Mutations in a nanobody designed against Acidianus ThiS

The starting design is a 125-residue nanobody (VHH) that lies across the strands and adjoining loops of its target, the thiamine biosynthesis protein ThiS from Acidianus. All structures and binding outcomes here are computed predictions, with no experimental measurements behind them.

Target sequence: MKIKIFLLKENLVKEMEMPNNSKVKDLIKALGFTVQGTVVLRDGTPIVEEENLMPEDKITVILTATGG

Starting design: DVQLVESGGGLVQPGGSLRLSCAASGRTSDIVLMGWFRQAPGKAREFVVAISRNGFTVDAVSLEGRFTISRDNAKNTVYLQINSLRPEDTAVYYCASLEWYSSGSWEDAEVTKYWGQGTLVTVSS

The predicted pose of the binder on its target:
């Protein structure tokens, strides 16, 4: 499935192909981030790490910490 | 288009507090996130805090909760409360808004970000 991701810190939009049934945590790992230090929004609404990604999602990724 | 106007910057002493305002005008219905960034002299602009359309707030953990965002929907205005100010908080503070925009299909979806002109906060002993 294809999704679009806006990386807030990098000011960059990426289109990514993810396996079907991928979860938010799988995306966070694929981007090289940690779940604890990352907030993920779907169209401005927060989604948790166990939530499934949807085809054609528009995702905003916010890095909140590098260690606390 | 969206226009953002910041206010409330100034000179403060260490340990003090300051409240910044950002009024949004124009076409604001597609904004999914509003927030604050800052840029200290000689450094890259960095994320401070944001509030989503549904009221969820997120801040940079390195700021130790000293920065609190709130919103007045009736005025399309967000506020930044800065407490326990330190010299390293000296920066130009920029309000920003973010929308996902599409002309007709997901393939065309883009992010549009609007910036204010910035307001200077100086913390000096």
């Amino acid at each position: 499935m294809k999704i679009k991701i806006f990386l807030l810190k990098e000011n960059l939009v990426k289109e990514m192909e993810m396996p079907n049934n991928s979860k938010v945590k799988d995306l966070i790992k694929a981007l090289g981030f940690t779940v604890q230090g990352t907030v993920v929004l779907r169209d401005g609404t927060p989604i948790v790490e166990e939530e499934n990604l949807m085809p054609e999602d528009k995702i905003t990724v916010i890095l909140t910490a590098t260690g606390g | 288009d969206v226009q953002l106007v910041e206010s409330g910057g100034g000179l403060v002493q260490p340990g003090g507090s300051l409240r910044l305002s950002c009024a949004a005008s124009g076409r604001t219905s597609d904004i999914v996130l509003m927030g604050w960034f800052r840029q200290a002299p000689g450094k890259a602009r960095e994320f401070v805090v944001a509030i989503s359309r549904n009221g969820f707030t997120v801040d940079a953990v390195s700021l130790e909760g000293r920065f609190t965002i709130s919103r007045d929907n009736a005025k399309n205005t967000v506020y930044l409360q800065i407490n326990s100010l330190r010299p390293e908080d000296t920066a130009v503070y920029y309000c920003a808004s973010l929308e996902w925009y599409s002309s007709g299909s997901w393939e065309d979806a883009e992010v549009t970000k609007y910036w204010g002109q910035g307001t200077l906060v100086t913390v000096s002993s």

Residues are numbered sequentially along each chain, not by an antibody scheme. In CDR3, Trp106 packs against target Lys2, Ile3, Lys4, Glu15, Glu56 and Lys58, and the backbones of Trp106, Glu107 and Ala109 hydrogen-bond to target Lys4. Binder Leu98, Trp100, Val111 and Lys113 surround target Phe6. Framework residues Phe37 and Phe47 meet target Leu8, and framework Val61 forms a backbone hydrogen bond with target Thr64. In CDR2, Phe56 and Val58 cover target Val39 and its neighbours, while Val32 in CDR1 rests on target Asp43.

Bearing Ser52 to Met and Trp106 to Tyr, the binder is predicted to bind less strongly than the starting design. Originally, Ser52 hydrogen-bonds to the backbone of target Gly44. Methionine lacks its hydroxyl and tyrosine offers a smaller ring than Trp106, but the variant has no reliable pose in which to check either effect.

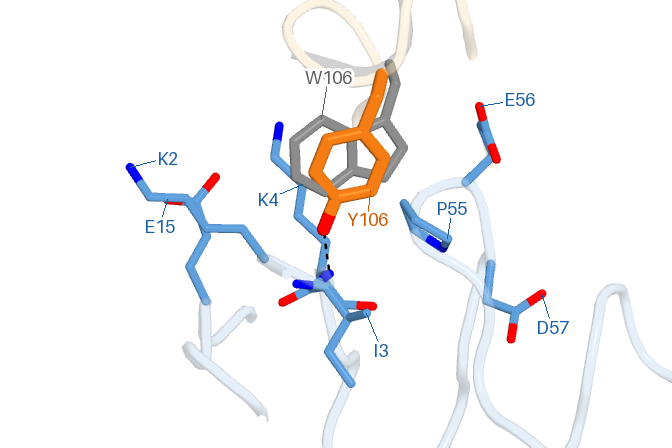
Trp106 to Tyr near target Lys2, Lys4 and Glu56, with the old side chain in gray, the new one in orange and target residues in blue. In every panel, a dashed line is a polar contact in that particular model; some don't hold up in repeat predictions, and the text doesn't count them.

For Asp59 to Gln, Trp106 to Arg and Ala109 to Gln, the prediction is reduced binding. The model cannot place this variant with confidence. Arginine puts a positive charge where the indole lies among the target's lysines, which may be unfavorable.

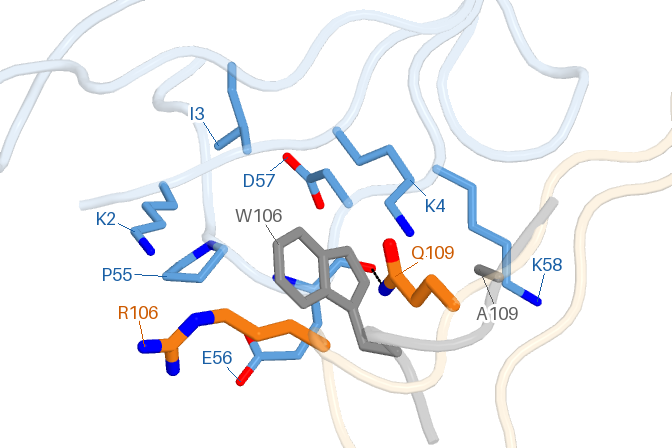
Trp106 to Arg and Ala109 to Gln, with target Lys2, Lys4, Glu56 and Lys58.

The variant with Val32 to Lys, Asp108 to Tyr and Ala109 to Gln is predicted to be a far worse binder than the starting design. Binder Asp108 originally only grazes target Lys4, and Ala109 bonds to it through the backbone. Larger side chains might disturb this stretch of CDR3, but without a dependable pose the cause is unresolved.

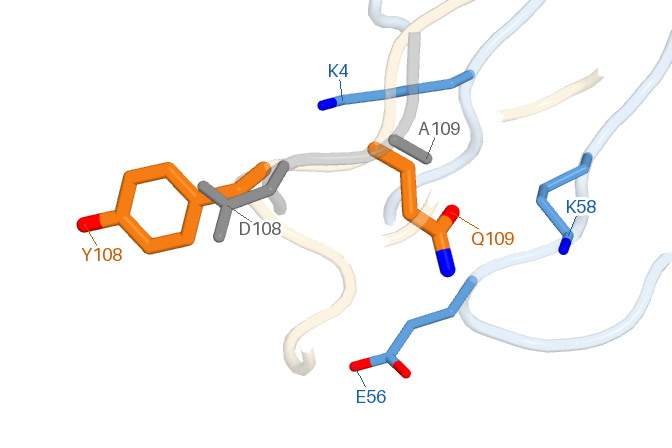
Asp108 to Tyr and Ala109 to Gln, with target Lys4, Glu56 and Lys58.

Mutating Trp100 to Asp and Trp106 to Lys yields a binder expected to grip the target less firmly. Trp100 originally packs on target Lys4, Ile5, Phe6 and Lys58 and hydrogen-bonds to target Thr60. No convincing pose emerges, plausibly because charged side chains cannot replace the broad packing of the two indoles.

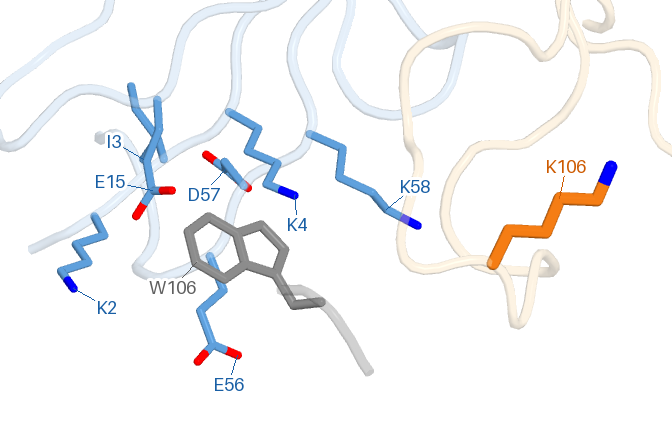
Trp106 to Lys, laid onto the earlier design's pose, with target Lys2, Lys4, Glu56 and Lys58.

With Glu110 to Arg and Lys113 to Leu, the binder is predicted to bind more strongly. In CDR3, Leu113 gives up the lysine's hydrogen bond to target Asn11, keeps target Phe6 and reaches target Leu8, so a nonpolar side chain appears to suit this greasy patch. Position 110 makes no steady contact either way, though its share is not isolated. Both mutations are carried forward in the best design so far.

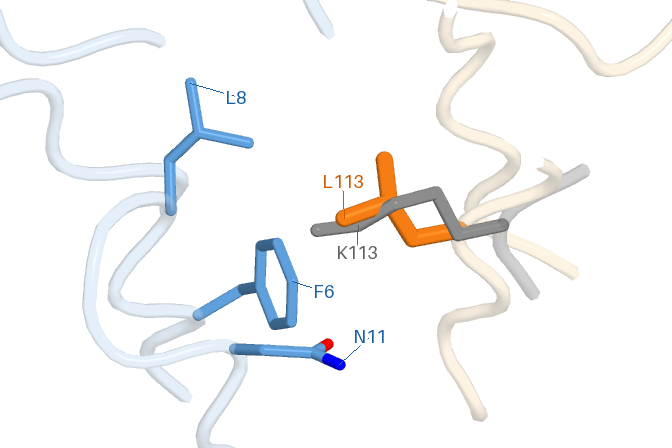
Lys113 to Leu, with target Phe6, Leu8 and Asn11.

Phe56 to Gln, Asp59 to Glu and Leu113 to Gly together reduce predicted binding. Binder Gln56 keeps target Pro46 but loses Val39 and Leu41, Gly113 hardly reaches target Phe6, and Glu59 makes no lasting contact. Stripping nonpolar surface from two patches is the likely cost.

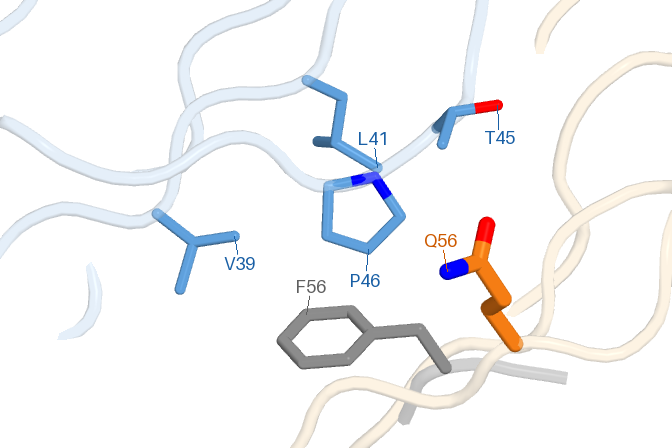
Phe56 to Gln, with target Val39, Leu41 and Pro46.

The variant with Ser52 to Glu and Trp106 to Tyr is computed to be a far worse binder than the best design so far. Its position on the target is uncertain. Glutamate would bring bulk and negative charge close to the target's Asp43 and Gly44 loop, but its effect cannot be separated from the tyrosine's.

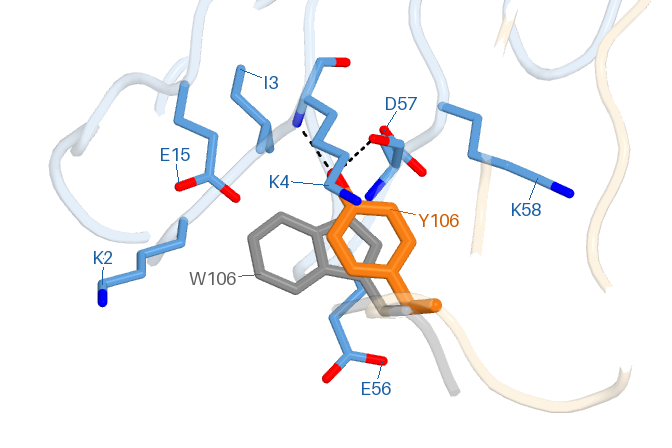
Trp106 to Tyr, with target Lys2, Lys4, Glu15 and Glu56.

Mutating Arg53 to Tyr and Trp106 to Ile yields a binder predicted to grip about as firmly as the best design so far, and neither is kept. In CDR2, Tyr53 loses the arginine's hydrogen bond to the backbone of target Asp43. Ile106 covers less than tryptophan but packs on and forms backbone hydrogen bonds with target Lys4 and Glu56. New contacts from binder Ser52 and Asn54 to target Gly44 and Thr45 may offset the losses.

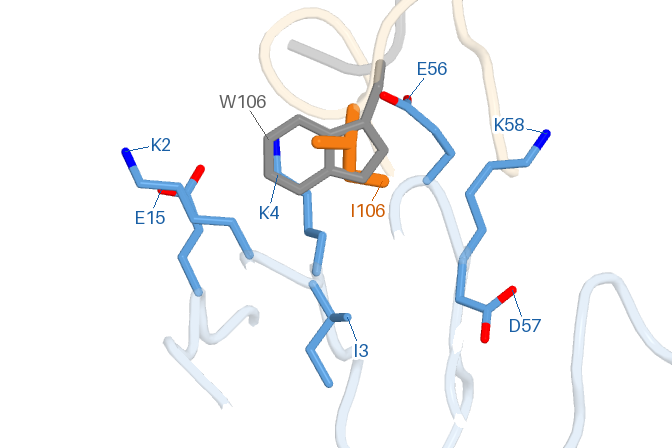
Trp106 to Ile, with target Lys2, Lys4, Glu56 and Lys58.

Bearing Asn54 to Lys, Phe56 to Leu and Leu113 to Pro, the binder is predicted to bind far less strongly. Lys54, like the asparagine, only skims the target. Leu56 loses target Val39 and Leu41, Pro113 loses target Leu8, and binder Trp100 comes off target Phe6. The same nonpolar patches are thinned again, and proline may also distort CDR3.

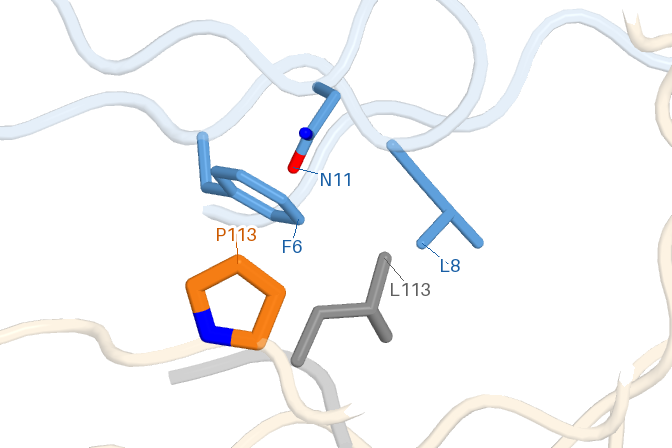
Leu113 to Pro, with target Phe6, Leu8 and Asn11.

For Val32 to Lys, Val58 to Phe and Trp106 to Met, the prediction is weaker binding. Lys32 forms a salt bridge with target Asp43, and Phe58 extends to target Leu41 and Pro46, although binder Phe56 loses target Val39. Met106 packs only on target Lys4 and Glu56, and binder Glu107 loses its backbone bond to Lys4. These losses seem to outweigh the gains.

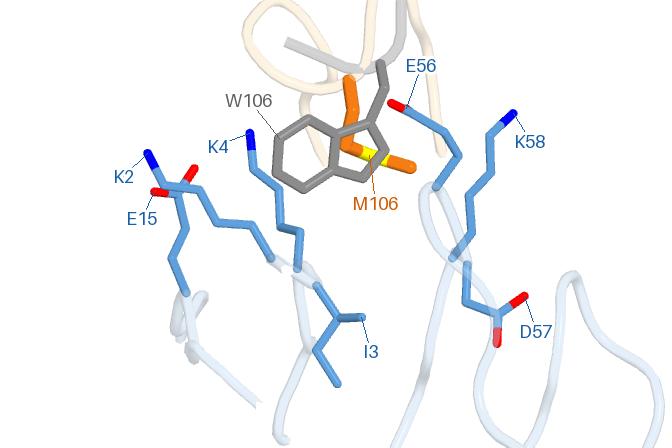
Trp106 to Met, with target Lys2, Lys4, Glu15 and Glu56.

The variant with Leu33 to Arg and Arg53 to Gln is predicted to be a far worse binder. In the best design so far, Leu33 in CDR1 packs on target Ile62 and Arg53 bonds to the backbone of target Asp43. The variant finds no trustworthy pose, perhaps because arginine puts a charge against a nonpolar surface.

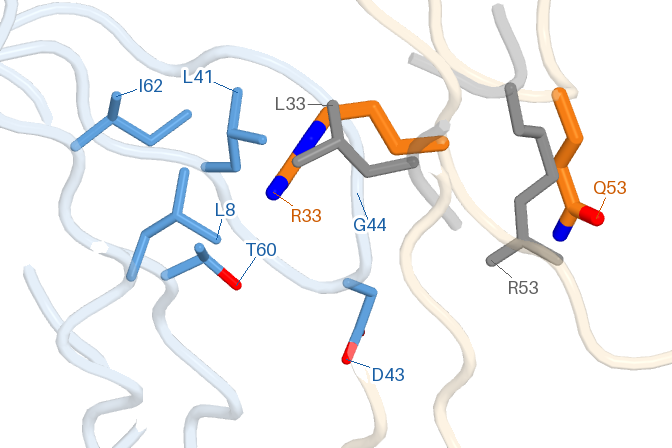
Leu33 to Arg and Arg53 to Gln, with target Leu41, Asp43 and Ile62.

Mutating Val32 to Ile and Val111 to Pro yields a binder expected to grip more firmly. The longer Ile32 adds target Gly44 to its contact with Asp43, and binder Leu33 shifts from target Ile62 to Leu41. Pro111 keeps the valine's packing on target Phe6 and Val13 and may stiffen CDR3. Either mutation could be responsible, and both join the best design so far.

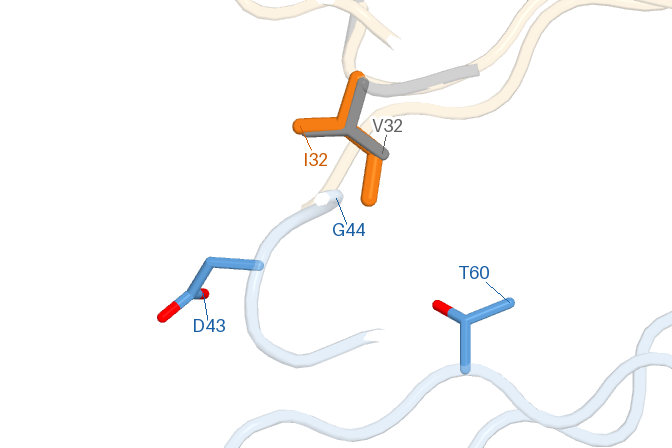
Val32 to Ile, with target Asp43, Gly44 and Thr60.

With Ile32 to Tyr, Asp59 to Ser and Trp106 to Tyr, the binder is predicted to bind less strongly. Tyr32 loses target Gly44, while Ser59 brushes target Thr64 as the aspartate does. Tyr106 gains hydrogen bonds to the target backbone at Lys4 and Asp57 but leaves Lys2 and Glu15, and binder Trp100 loses its bond to target Thr60. The new bonds apparently do not repay the lost contacts.

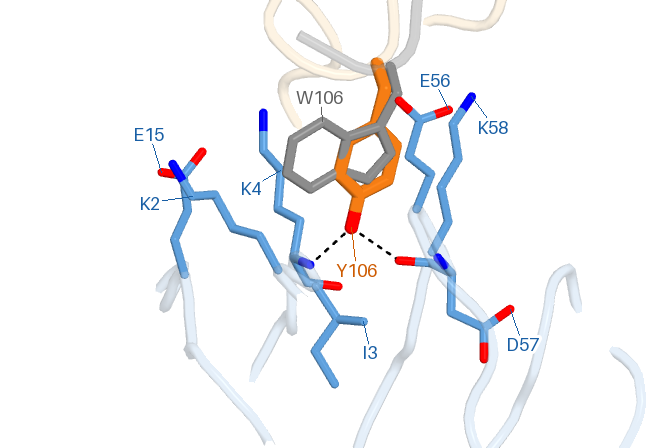
Trp106 to Tyr, with target Lys2, Lys4, Glu15 and Asp57.

Arg53 to Lys, Tyr101 to Arg and Thr112 to Ile together enhance predicted binding. Lys53 hydrogen-bonds to the backbone of target Asp43, which the arginine scarcely reaches in the preceding best design, and its charge suits that acidic loop. The two CDR3 positions make no steady target contact before or after, and binder Trp100 loses its bond to target Thr60, so the contacts explain the gain only in part. All three mutations are carried forward.

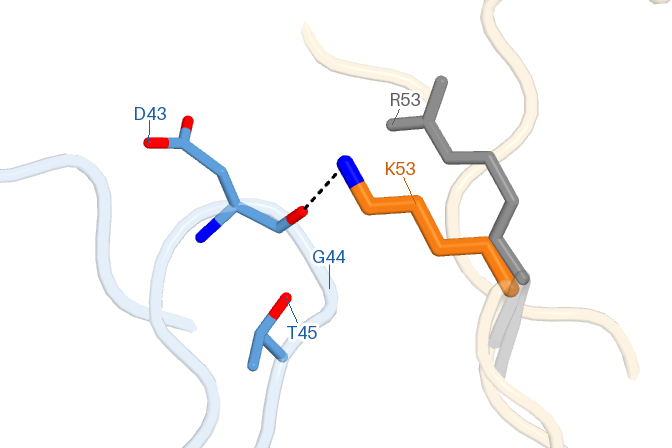
Arg53 to Lys, with target Asp43, Gly44 and Thr45.

The variant with Asp30 to Asn and Ser52 to Thr is predicted to be about as good a binder as the best design so far, and is not adopted. Position 30 stays clear of the target. Thr52 picks up target Leu41 as binder Leu33 loses it, which looks like an even exchange.

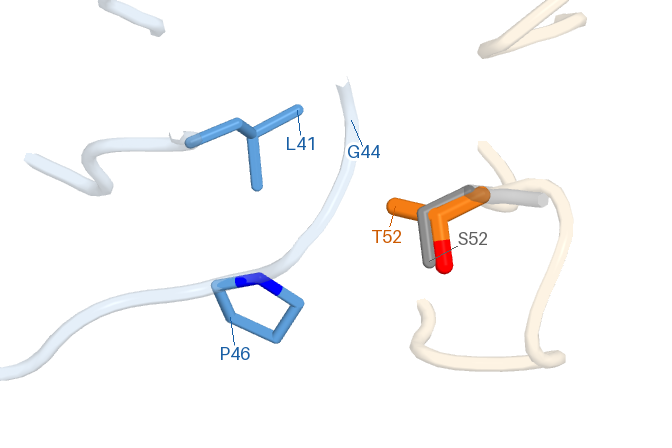
Ser52 to Thr, with target Leu41, Gly44 and Pro46.

Mutating Ile32 to Leu, Trp106 to Ile and Asp108 to His yields a binder computed to grip less firmly. Leu32 loses target Gly44, Ile106 loses target Glu15 and Lys58, and His108 gives up the aspartate's faint contact with target Lys4. Since an earlier variant with Ile106 holds level, the other two mutations or the changed background may matter here.

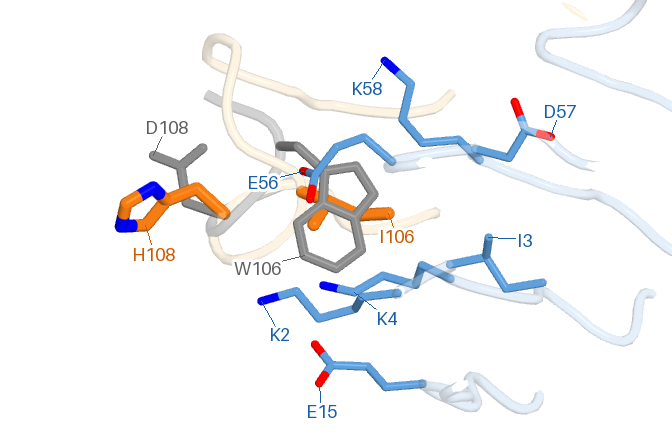
Trp106 to Ile and Asp108 to His, with target Lys4, Glu15 and Lys58.

Bearing Asp59 to Gln and Trp106 to Val, the binder is predicted to bind less strongly. Position 59 remains at the fringe of target Thr64. Val106 packs only on target Glu56 and keeps neither of the hydrogen bonds made at this position, suggesting that it is too small for the site.

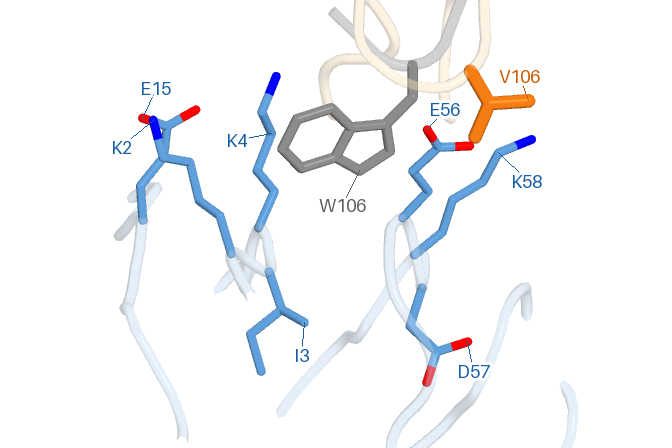
Trp106 to Val, with target Lys2, Lys4, Glu56 and Lys58.

For Lys53 to His and Pro111 to Trp, the prediction is reduced binding. His53 keeps the bond to target Asp43, and Trp111 adds target Lys4, Lys58 and Ile59 to the proline's contacts. However, binder Ile32, Leu33 and Leu98 lose target Gly44, Leu41 and Thr60, respectively. The bulky ring may shift the binder, though the contacts do not settle this.

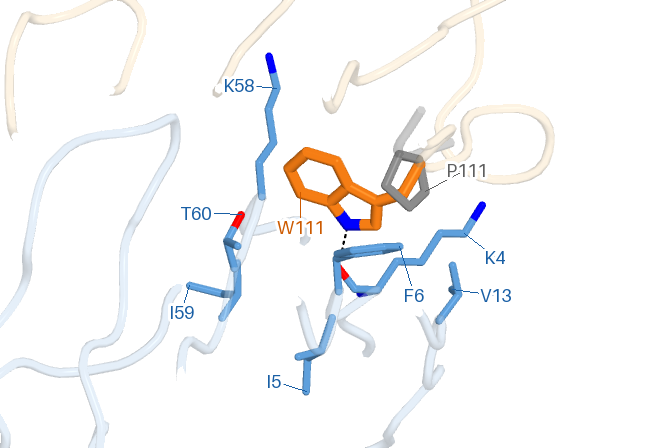
Pro111 to Trp, with target Lys4, Phe6, Val13 and Lys58.

The overall best design combines Val32 to Ile, Arg53 to Lys, Tyr101 to Arg, Glu110 to Arg, Val111 to Pro, Thr112 to Ile and Lys113 to Leu. It is predicted to bind far better than the starting design, with moderate confidence in the modelled interface.

Final design: DVQLVESGGGLVQPGGSLRLSCAASGRTSDIILMGWFRQAPGKAREFVVAISKNGFTVDAVSLEGRFTISRDNAKNTVYLQINSLRPEDTAVYYCASLEWRSSGSWEDARPILYWGQGTLVTVSS

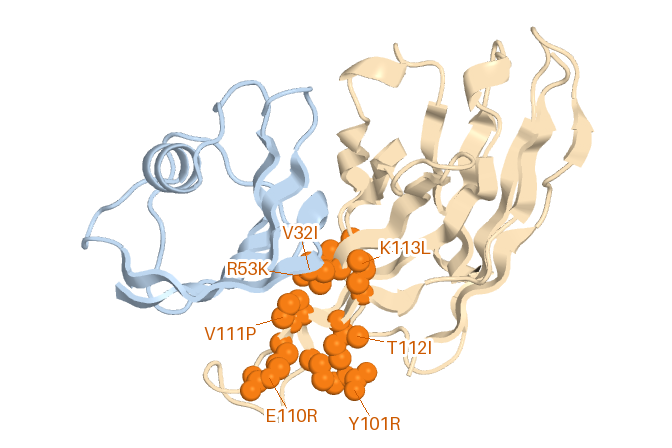
The final complex, with the target in pale blue, the binder in pale orange and side chains that differ from the start as orange spheres.

For this target, the predictions favor nonpolar cover of Phe6, Leu8 and Val13, supplied by binder Leu98, Trp100, Pro111 and Leu113 with framework Phe37 and Phe47. They favor a CDR3 backbone that hydrogen-bonds to target Lys4, with tryptophan spread across that region from position 106; no replacement there appears in an improved variant, although one with isoleucine holds level. Around target Val39, Leu41, Pro46 and Ile62, they favor keeping the hydrophobic binder residues Leu33, Phe56 and Val58. Beside target Asp43 and Gly44, they favor isoleucine at binder position 32, lysine at 53 and a small serine or threonine at 52.

The predictions disfavor charged side chains at binder positions 33, 100 and 106, long ones at 52, smaller ones at 56, and glycine or proline at 113. Added bulk at 58 or 111 makes more contacts without improving predicted binding. Because every variant combines mutations, these preferences are inferences rather than isolated effects.